Q: The starting design is an antibody Fv against a Gloeobacter histidine kinase.

Target: MFDDWRIRYLLECLPQIAWTARANGALDCCNKRALDYTGMSGEQLQGWGWKAVVHPKDLPSCLQRGYKATRTGTSYAMEYRLRAGDGNYRWHLMQVQPIRDAEGRIAQWFGTCTDIDAYKSCIRPASDGESGQHES

Starting design: VH: QVQLQQSGAELVRPGASVTLSCKASGYTFTSHLAHWVKQTPVHGLEWIGTILPIFGVTAYNQKFKGKAILTAGKSSSTAYMELRSLTSEDSAVYYCTGPNSVLDYWGQGTLVTVSA VL: DVVMTQTPLSLPVSLGDQASISCRSSQSLVHSNGETGLHWYLQKPGQSPNLLIYKVSNRASGVPDRFSGSGSGTDFTLKISRVEAEDLGVYFCSQTSPSSDTFGGGTKLEIK

How does it sit?

A: With each chain numbered sequentially, target Arg6 is the hub. It forms a salt bridge with light Asp101 and hydrogen bonds with heavy His35, heavy Thr50 and the CDR-L3 backbone. The light chain also covers target Trp5 and Tyr9, while CDR-H2 lies against a hydrophobic patch including target Leu11, Leu14 and Phe110. All structures and binding effects here are computed, not measured.

Q: Does light Asn33Arg improve binding?

A: No, it is predicted to be roughly neutral and is not kept. This CDR-L1 residue goes from grazing target Trp5 to grazing target Asp3, without forming a salt bridge.

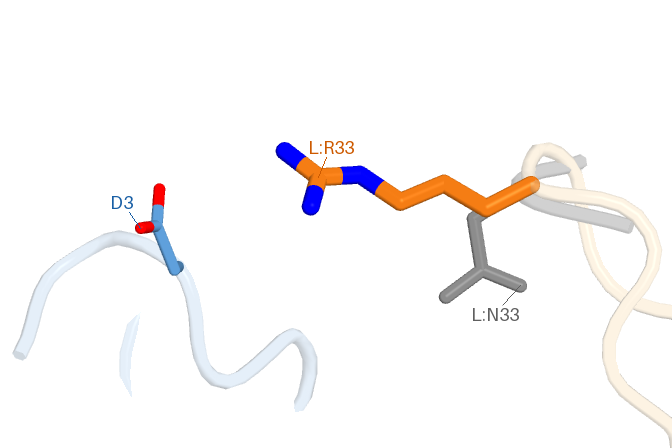
Light Asn33Arg near target Asp3, with the old binder overlaid on the new pose, the old side chain gray, the new orange and target residues blue. The close-ups each come from a single predicted structure, whose polar contacts are dashed; the discussion ignores those that don't recur across predictions.

Q: Would heavy Asn100Tyr/Ser101Thr be a gain or a loss?

A: A predicted gain, making it the best design so far. In CDR-H3, Ser101 hydrogen-bonds to target Asp4, whereas threonine rests against target Arg6. Asn100 only brushes Asp4, and tyrosine finds no lasting contact. Heavy Thr50 gains packing against Arg6, while heavy Leu52 loses target Leu11. A snugger fit around the arginine may help, but neither mutation can be credited alone.

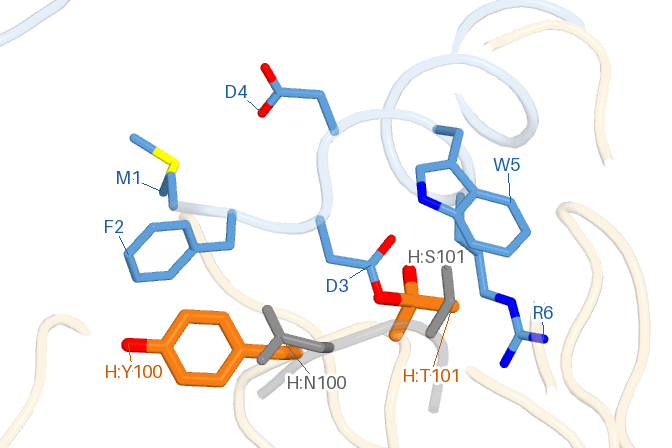
Heavy Asn100Tyr/Ser101Thr with target Met1 through Arg6.

Q: Does adding heavy Ile54Leu/Phe55Trp and light Ser100Tyr raise, lower or preserve binding?

A: It lowers predicted binding sharply, leaving no reliable pose. Beforehand, heavy Ile54 and Phe55 share the patch around target Phe110, and light Ser100 bonds to target Arg6 through its backbone. The larger rings may crowd these sites.

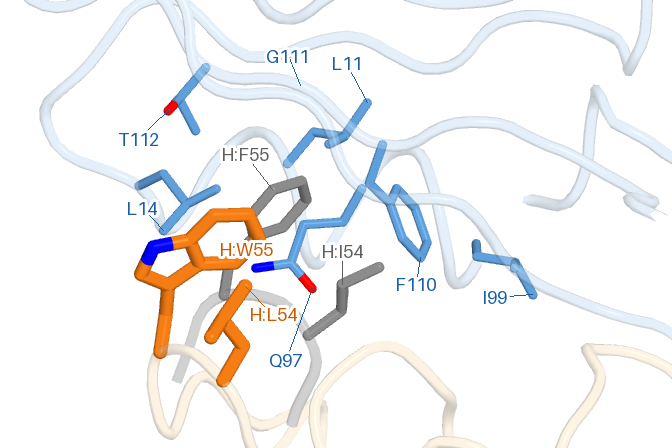
Heavy Ile54Leu/Phe55Trp with target Leu11, Leu14, Ile99 and Phe110.

Q: Does light Ser99Lys improve binding?

A: No, the prediction hardly moves, so serine stays. Both residues lie against target Tyr9 from CDR-L3, and the added charge finds no partner. Heavy Leu52 regains target Leu11 without evident benefit.

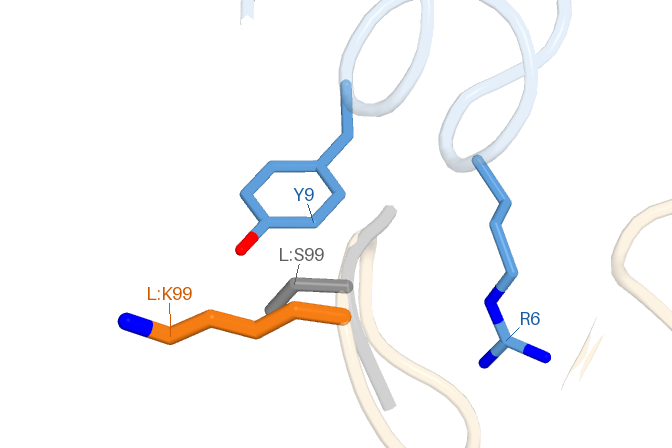
Light Ser99Lys with target Arg6 and Tyr9.

Q: Would heavy His32Met with light Thr96Leu be a gain or a loss?

A: A large predicted loss, with the mutant's placement uncertain. Heavy His32 in CDR-H1 has no persistent target contact, and light Thr96 in CDR-L3 only skims target Trp5 and Arg6, so the contacts do not explain it.

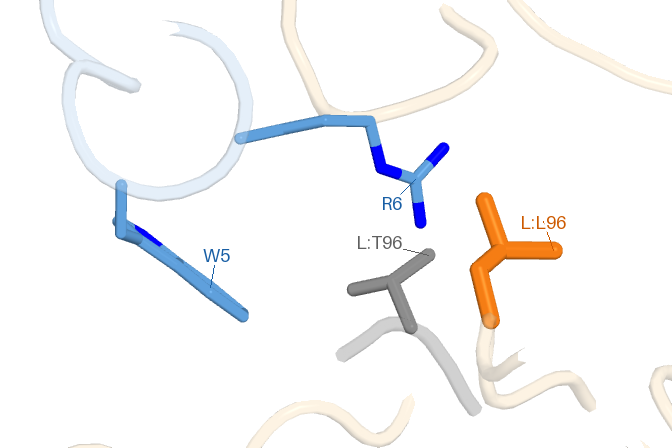
Light Thr96Leu overlaid on the earlier pose, with target Trp5 and Arg6.

Q: Does heavy Val57Pro with light Asn33Asp/Thr36Ser raise, lower or preserve binding?

A: It raises predicted binding, and all three are carried forward. Light Asp33 packs against and hydrogen-bonds to target Trp5, which asparagine only grazes. Light Ser36 comes just within reach of that ring, and heavy Thr101 now presses on it.

In CDR-H2, proline keeps valine's contacts with target Leu10 and Leu14 but drops Cys13. Heavy Leu52 picks up target Met1 and Leu11, while heavy Phe55 loses target Leu11 and Leu14. A carboxylate is a good acceptor for the indole NH, so a better hold on Trp5 is a plausible cause, though the mutations are not separated.

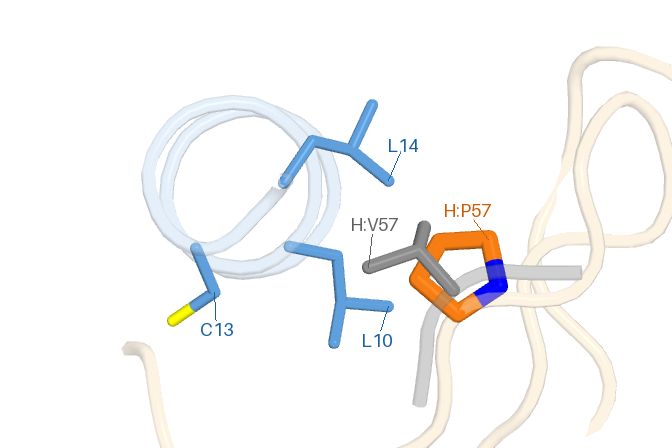
Heavy Val57Pro with target Leu10, Cys13 and Leu14.

Q: Does heavy His35Gly/Ile54Tyr with light His31Leu improve binding?

A: No, predicted binding is far worse, and no dependable pose emerges. In the best design so far, heavy His35 hydrogen-bonds to target Arg6, light His31 does so to target Trp5, and heavy Ile54 lies on target Ile99 and Phe110. Neither glycine nor leucine offers a side-chain hydrogen bond, which may contribute.

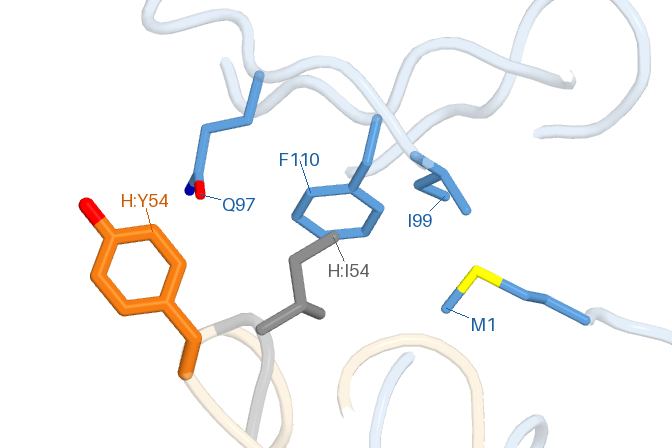
Heavy Ile54Tyr overlaid on the earlier pose, with target Gln97, Ile99 and Phe110.

Q: Would heavy Ser31Met with light His31Met be a gain or a loss?

A: A large predicted loss, with no trustworthy placement. Heavy Ser31 sits against target Met1 and Ile99, where a longer side chain may not fit. Light Met31 cannot reproduce histidine's hydrogen bond to target Trp5. Both mutants lacking that histidine fare badly, though each carries other changes.

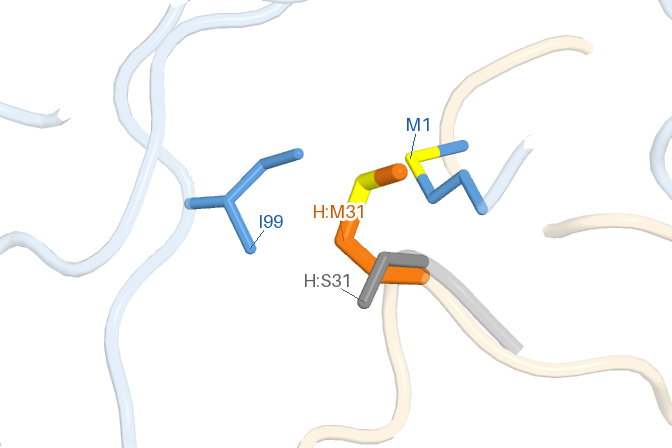
Heavy Ser31Met overlaid on the earlier pose, with target Met1 and Ile99.

Q: Does light Thr96Ser raise, lower or preserve binding?

A: It preserves predicted binding and is not adopted. Either residue only skims target Trp5 and Arg6, so the methyl group seems dispensable. Elsewhere, heavy Tyr100 gains contact with target Asp4 as heavy Thr101 loses Trp5.

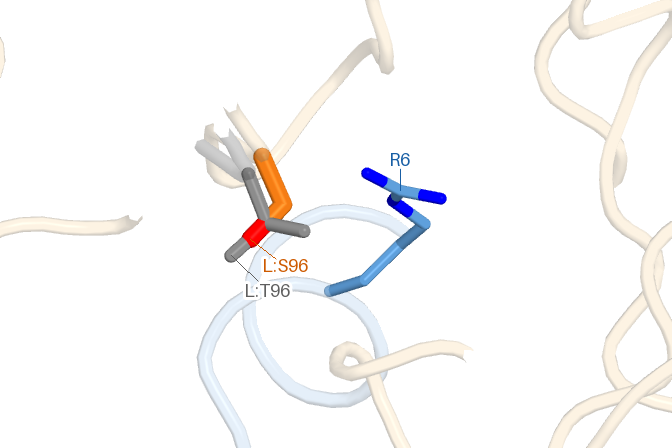
Light Thr96Ser with target Arg6.

Q: Does heavy Thr50Ala/Thr101Ile improve binding?

A: No, it makes predicted binding much worse and leaves the pose unresolved. Both threonines pack against target Arg6. Thr50 also hydrogen-bonds to it, while Thr101 by now bonds to its backbone and to target Asp4. Removing both hydroxyls probably undoes much of this polar network.

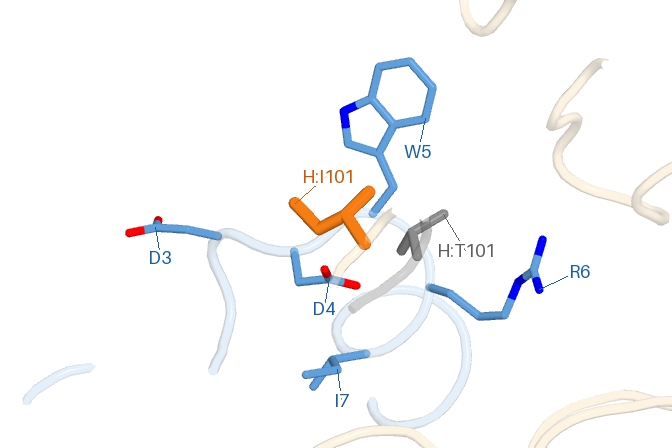
Heavy Thr101Ile overlaid on the earlier pose, with target Asp3 through Ile7.

Q: Would light Ser100Glu be a gain or a loss?

A: Neither, by prediction, so serine remains. Glutamate makes the same backbone hydrogen bond to target Arg6 and adds no salt bridge, which likely explains why the charge brings nothing.

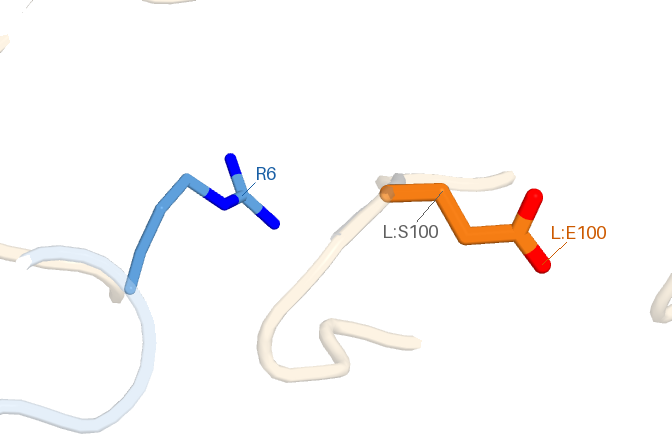
Light Ser100Glu with target Arg6.

Q: Does heavy Thr28Arg with light Ser97Gly raise, lower or preserve binding?

A: It lowers predicted binding greatly. Heavy Thr28 in CDR-H1 hydrogen-bonds to the backbone of target Arg100, whereas arginine brings a like charge close to that residue. Light Gly97 keeps the backbone bond to target Arg6, but heavy His35 loses its hold on Arg6, and heavy Leu52 loses target Met1. Repulsion, a looser CDR-L3 or both could be responsible.

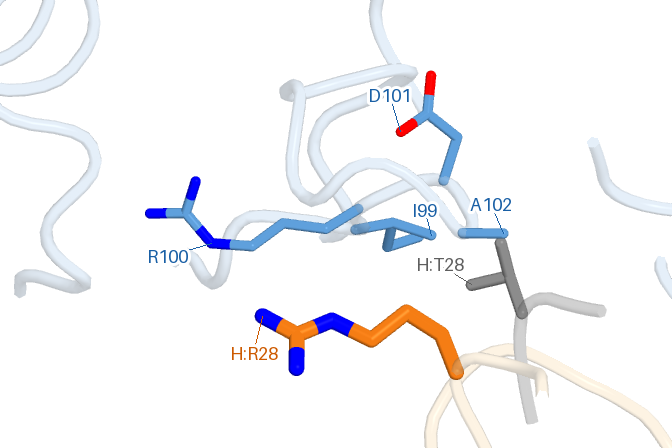
Heavy Thr28Arg with target Ile99 through Ala102.

Q: Does heavy Ser31Asn/Thr101Ser improve binding?

A: No, it makes predicted binding worse. Asn31 retains the contacts with target Met1 and Ile99, although heavy Leu52 loses Met1. Ser101 keeps threonine's hydrogen bonds but gives up its packing against target Trp5 and Arg6. That suggests the methyl group is useful here, without clearing Asn31 of a role.

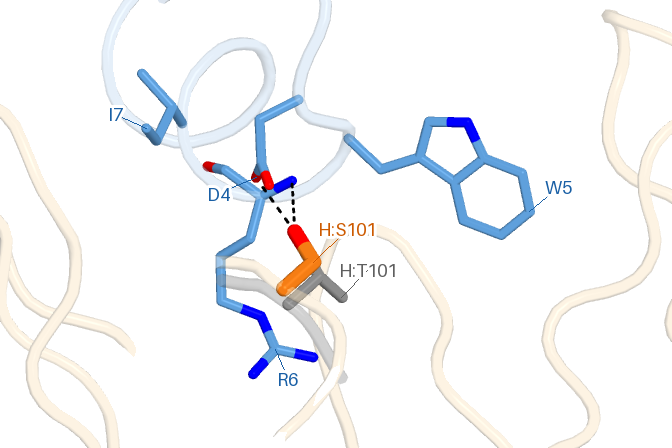
Heavy Thr101Ser with target Asp4 through Ile7.

Q: Would heavy Thr50Ile/Thr58Pro with light Asp101Asn be a gain or a loss?

A: A large predicted loss, and the mutant cannot be placed reliably. It removes the heavy Thr50 hydroxyl and the light Asp101 charge, from two partners of target Arg6, probably leaving that arginine poorly satisfied. Heavy Thr58 only brushes target Leu10, but proline could also distort CDR-H2.

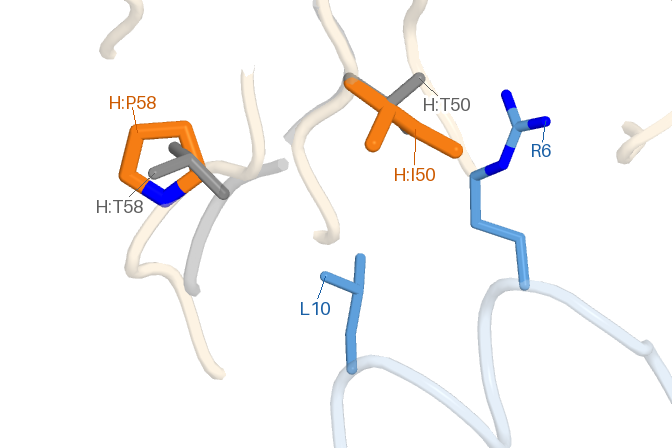
Heavy Thr50Ile/Thr58Pro overlaid on the earlier pose, with target Arg6 and Leu10.

Q: Does heavy Ser31Phe/Leu52Arg with light Ser99Val raise, lower or preserve binding?

A: It lowers predicted binding steeply, with no settled pose. Heavy Leu52 nestles among target Met1, Ile7 and Leu11, likely a poor home for a charge. Phenylalanine may crowd the spot heavy Ser31 occupies beside target Met1 and Ile99. The effect of valine at light 99, where serine meets target Tyr9, cannot be separated out.

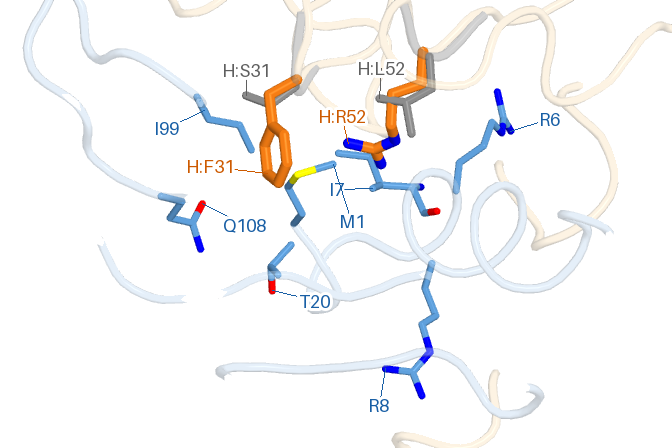
Heavy Ser31Phe/Leu52Arg overlaid on the earlier pose, with target Met1, Ile7 and Ile99.

Q: Does heavy Phe55Leu improve binding?

A: Yes, by prediction, and it becomes the best design so far. Phenylalanine touches target Phe110 and Thr112, while leucine keeps Phe110 and reaches target Leu14 instead. Neighbouring heavy Ile54 trades its backbone hydrogen bond to target Gln97 for packing. The smaller, branched side chain seems to fit this hydrophobic patch better than a flat ring.

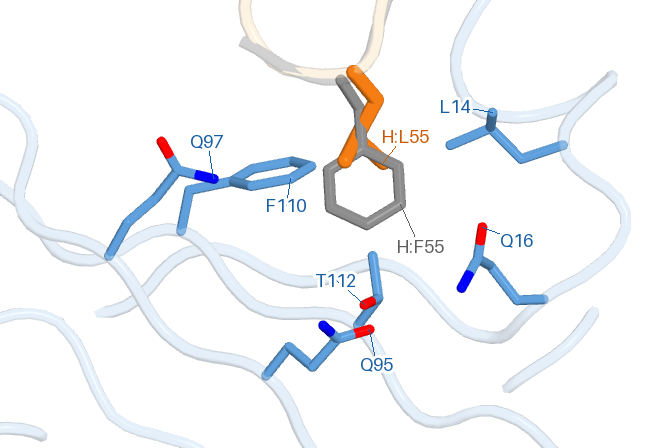
Heavy Phe55Leu with target Leu14, Gln97, Phe110 and Thr112.

Q: Would light Gly37Leu/Ser100Arg be a gain or a loss?

A: A large predicted loss, and the antibody sits differently. Gly37 in CDR-L1 grazes target Trp5, whereas leucine meets target Asp4. Light Arg100 lies against Trp5 and lacks serine's backbone bond to target Arg6. The added bulk may be incompatible with the earlier arrangement.

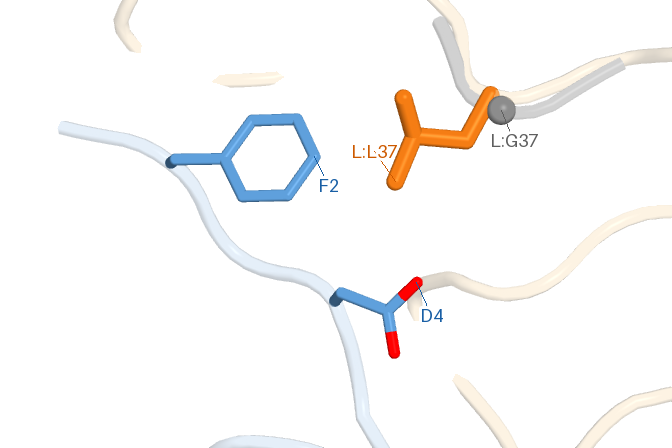
Light Gly37Leu with target Phe2 and Asp4, the old binder overlaid on the new pose.

Q: Which design is best overall?

A: The one carrying heavy Phe55Leu/Val57Pro/Asn100Tyr/Ser101Thr and light Asn33Asp/Thr36Ser. It is predicted to bind far better than the start, with a confidently modelled interface.

Final design: VH: QVQLQQSGAELVRPGASVTLSCKASGYTFTSHLAHWVKQTPVHGLEWIGTILPILGPTAYNQKFKGKAILTAGKSSSTAYMELRSLTSEDSAVYYCTGPYTVLDYWGQGTLVTVSA VL: DVVMTQTPLSLPVSLGDQASISCRSSQSLVHSDGESGLHWYLQKPGQSPNLLIYKVSNRASGVPDRFSGSGSGTDFTLKISRVEAEDLGVYFCSQTSPSSDTFGGGTKLEIK

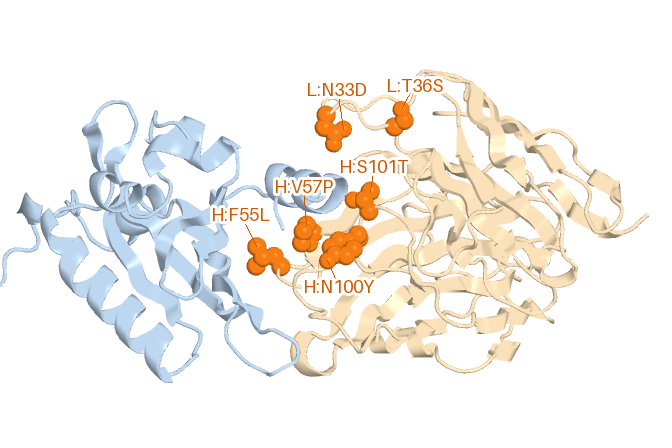
The final complex, with the target pale blue, the binder pale orange and side chains that differ from the start as orange spheres.

Q: What does this target want from a binder?

A: The predictions favor a polar enclosure for target Arg6: an acid at light 101, hydrogen bonds from heavy His35 and Thr50, and the CDR-L3 backbone. Threonine at heavy 101 supplies both hydrogen bonding and packing along target Asp4 to Arg6, and light His31 and Asp33 do the same for target Trp5. On the hydrophobic patch, they favor moderately sized aliphatic residues: heavy Leu52, Ile54, Leu55 and Pro57.

Light 96 tolerates serine, light 99 lysine and light 100 glutamate, without predicted gain. The warnings are less certain because they come from combined mutations. The predictions disfavor stripping polar partners from target Trp5 or Arg6, putting arginine at heavy 28 or 52, and introducing bulky side chains at heavy 31 or light 37 and 96.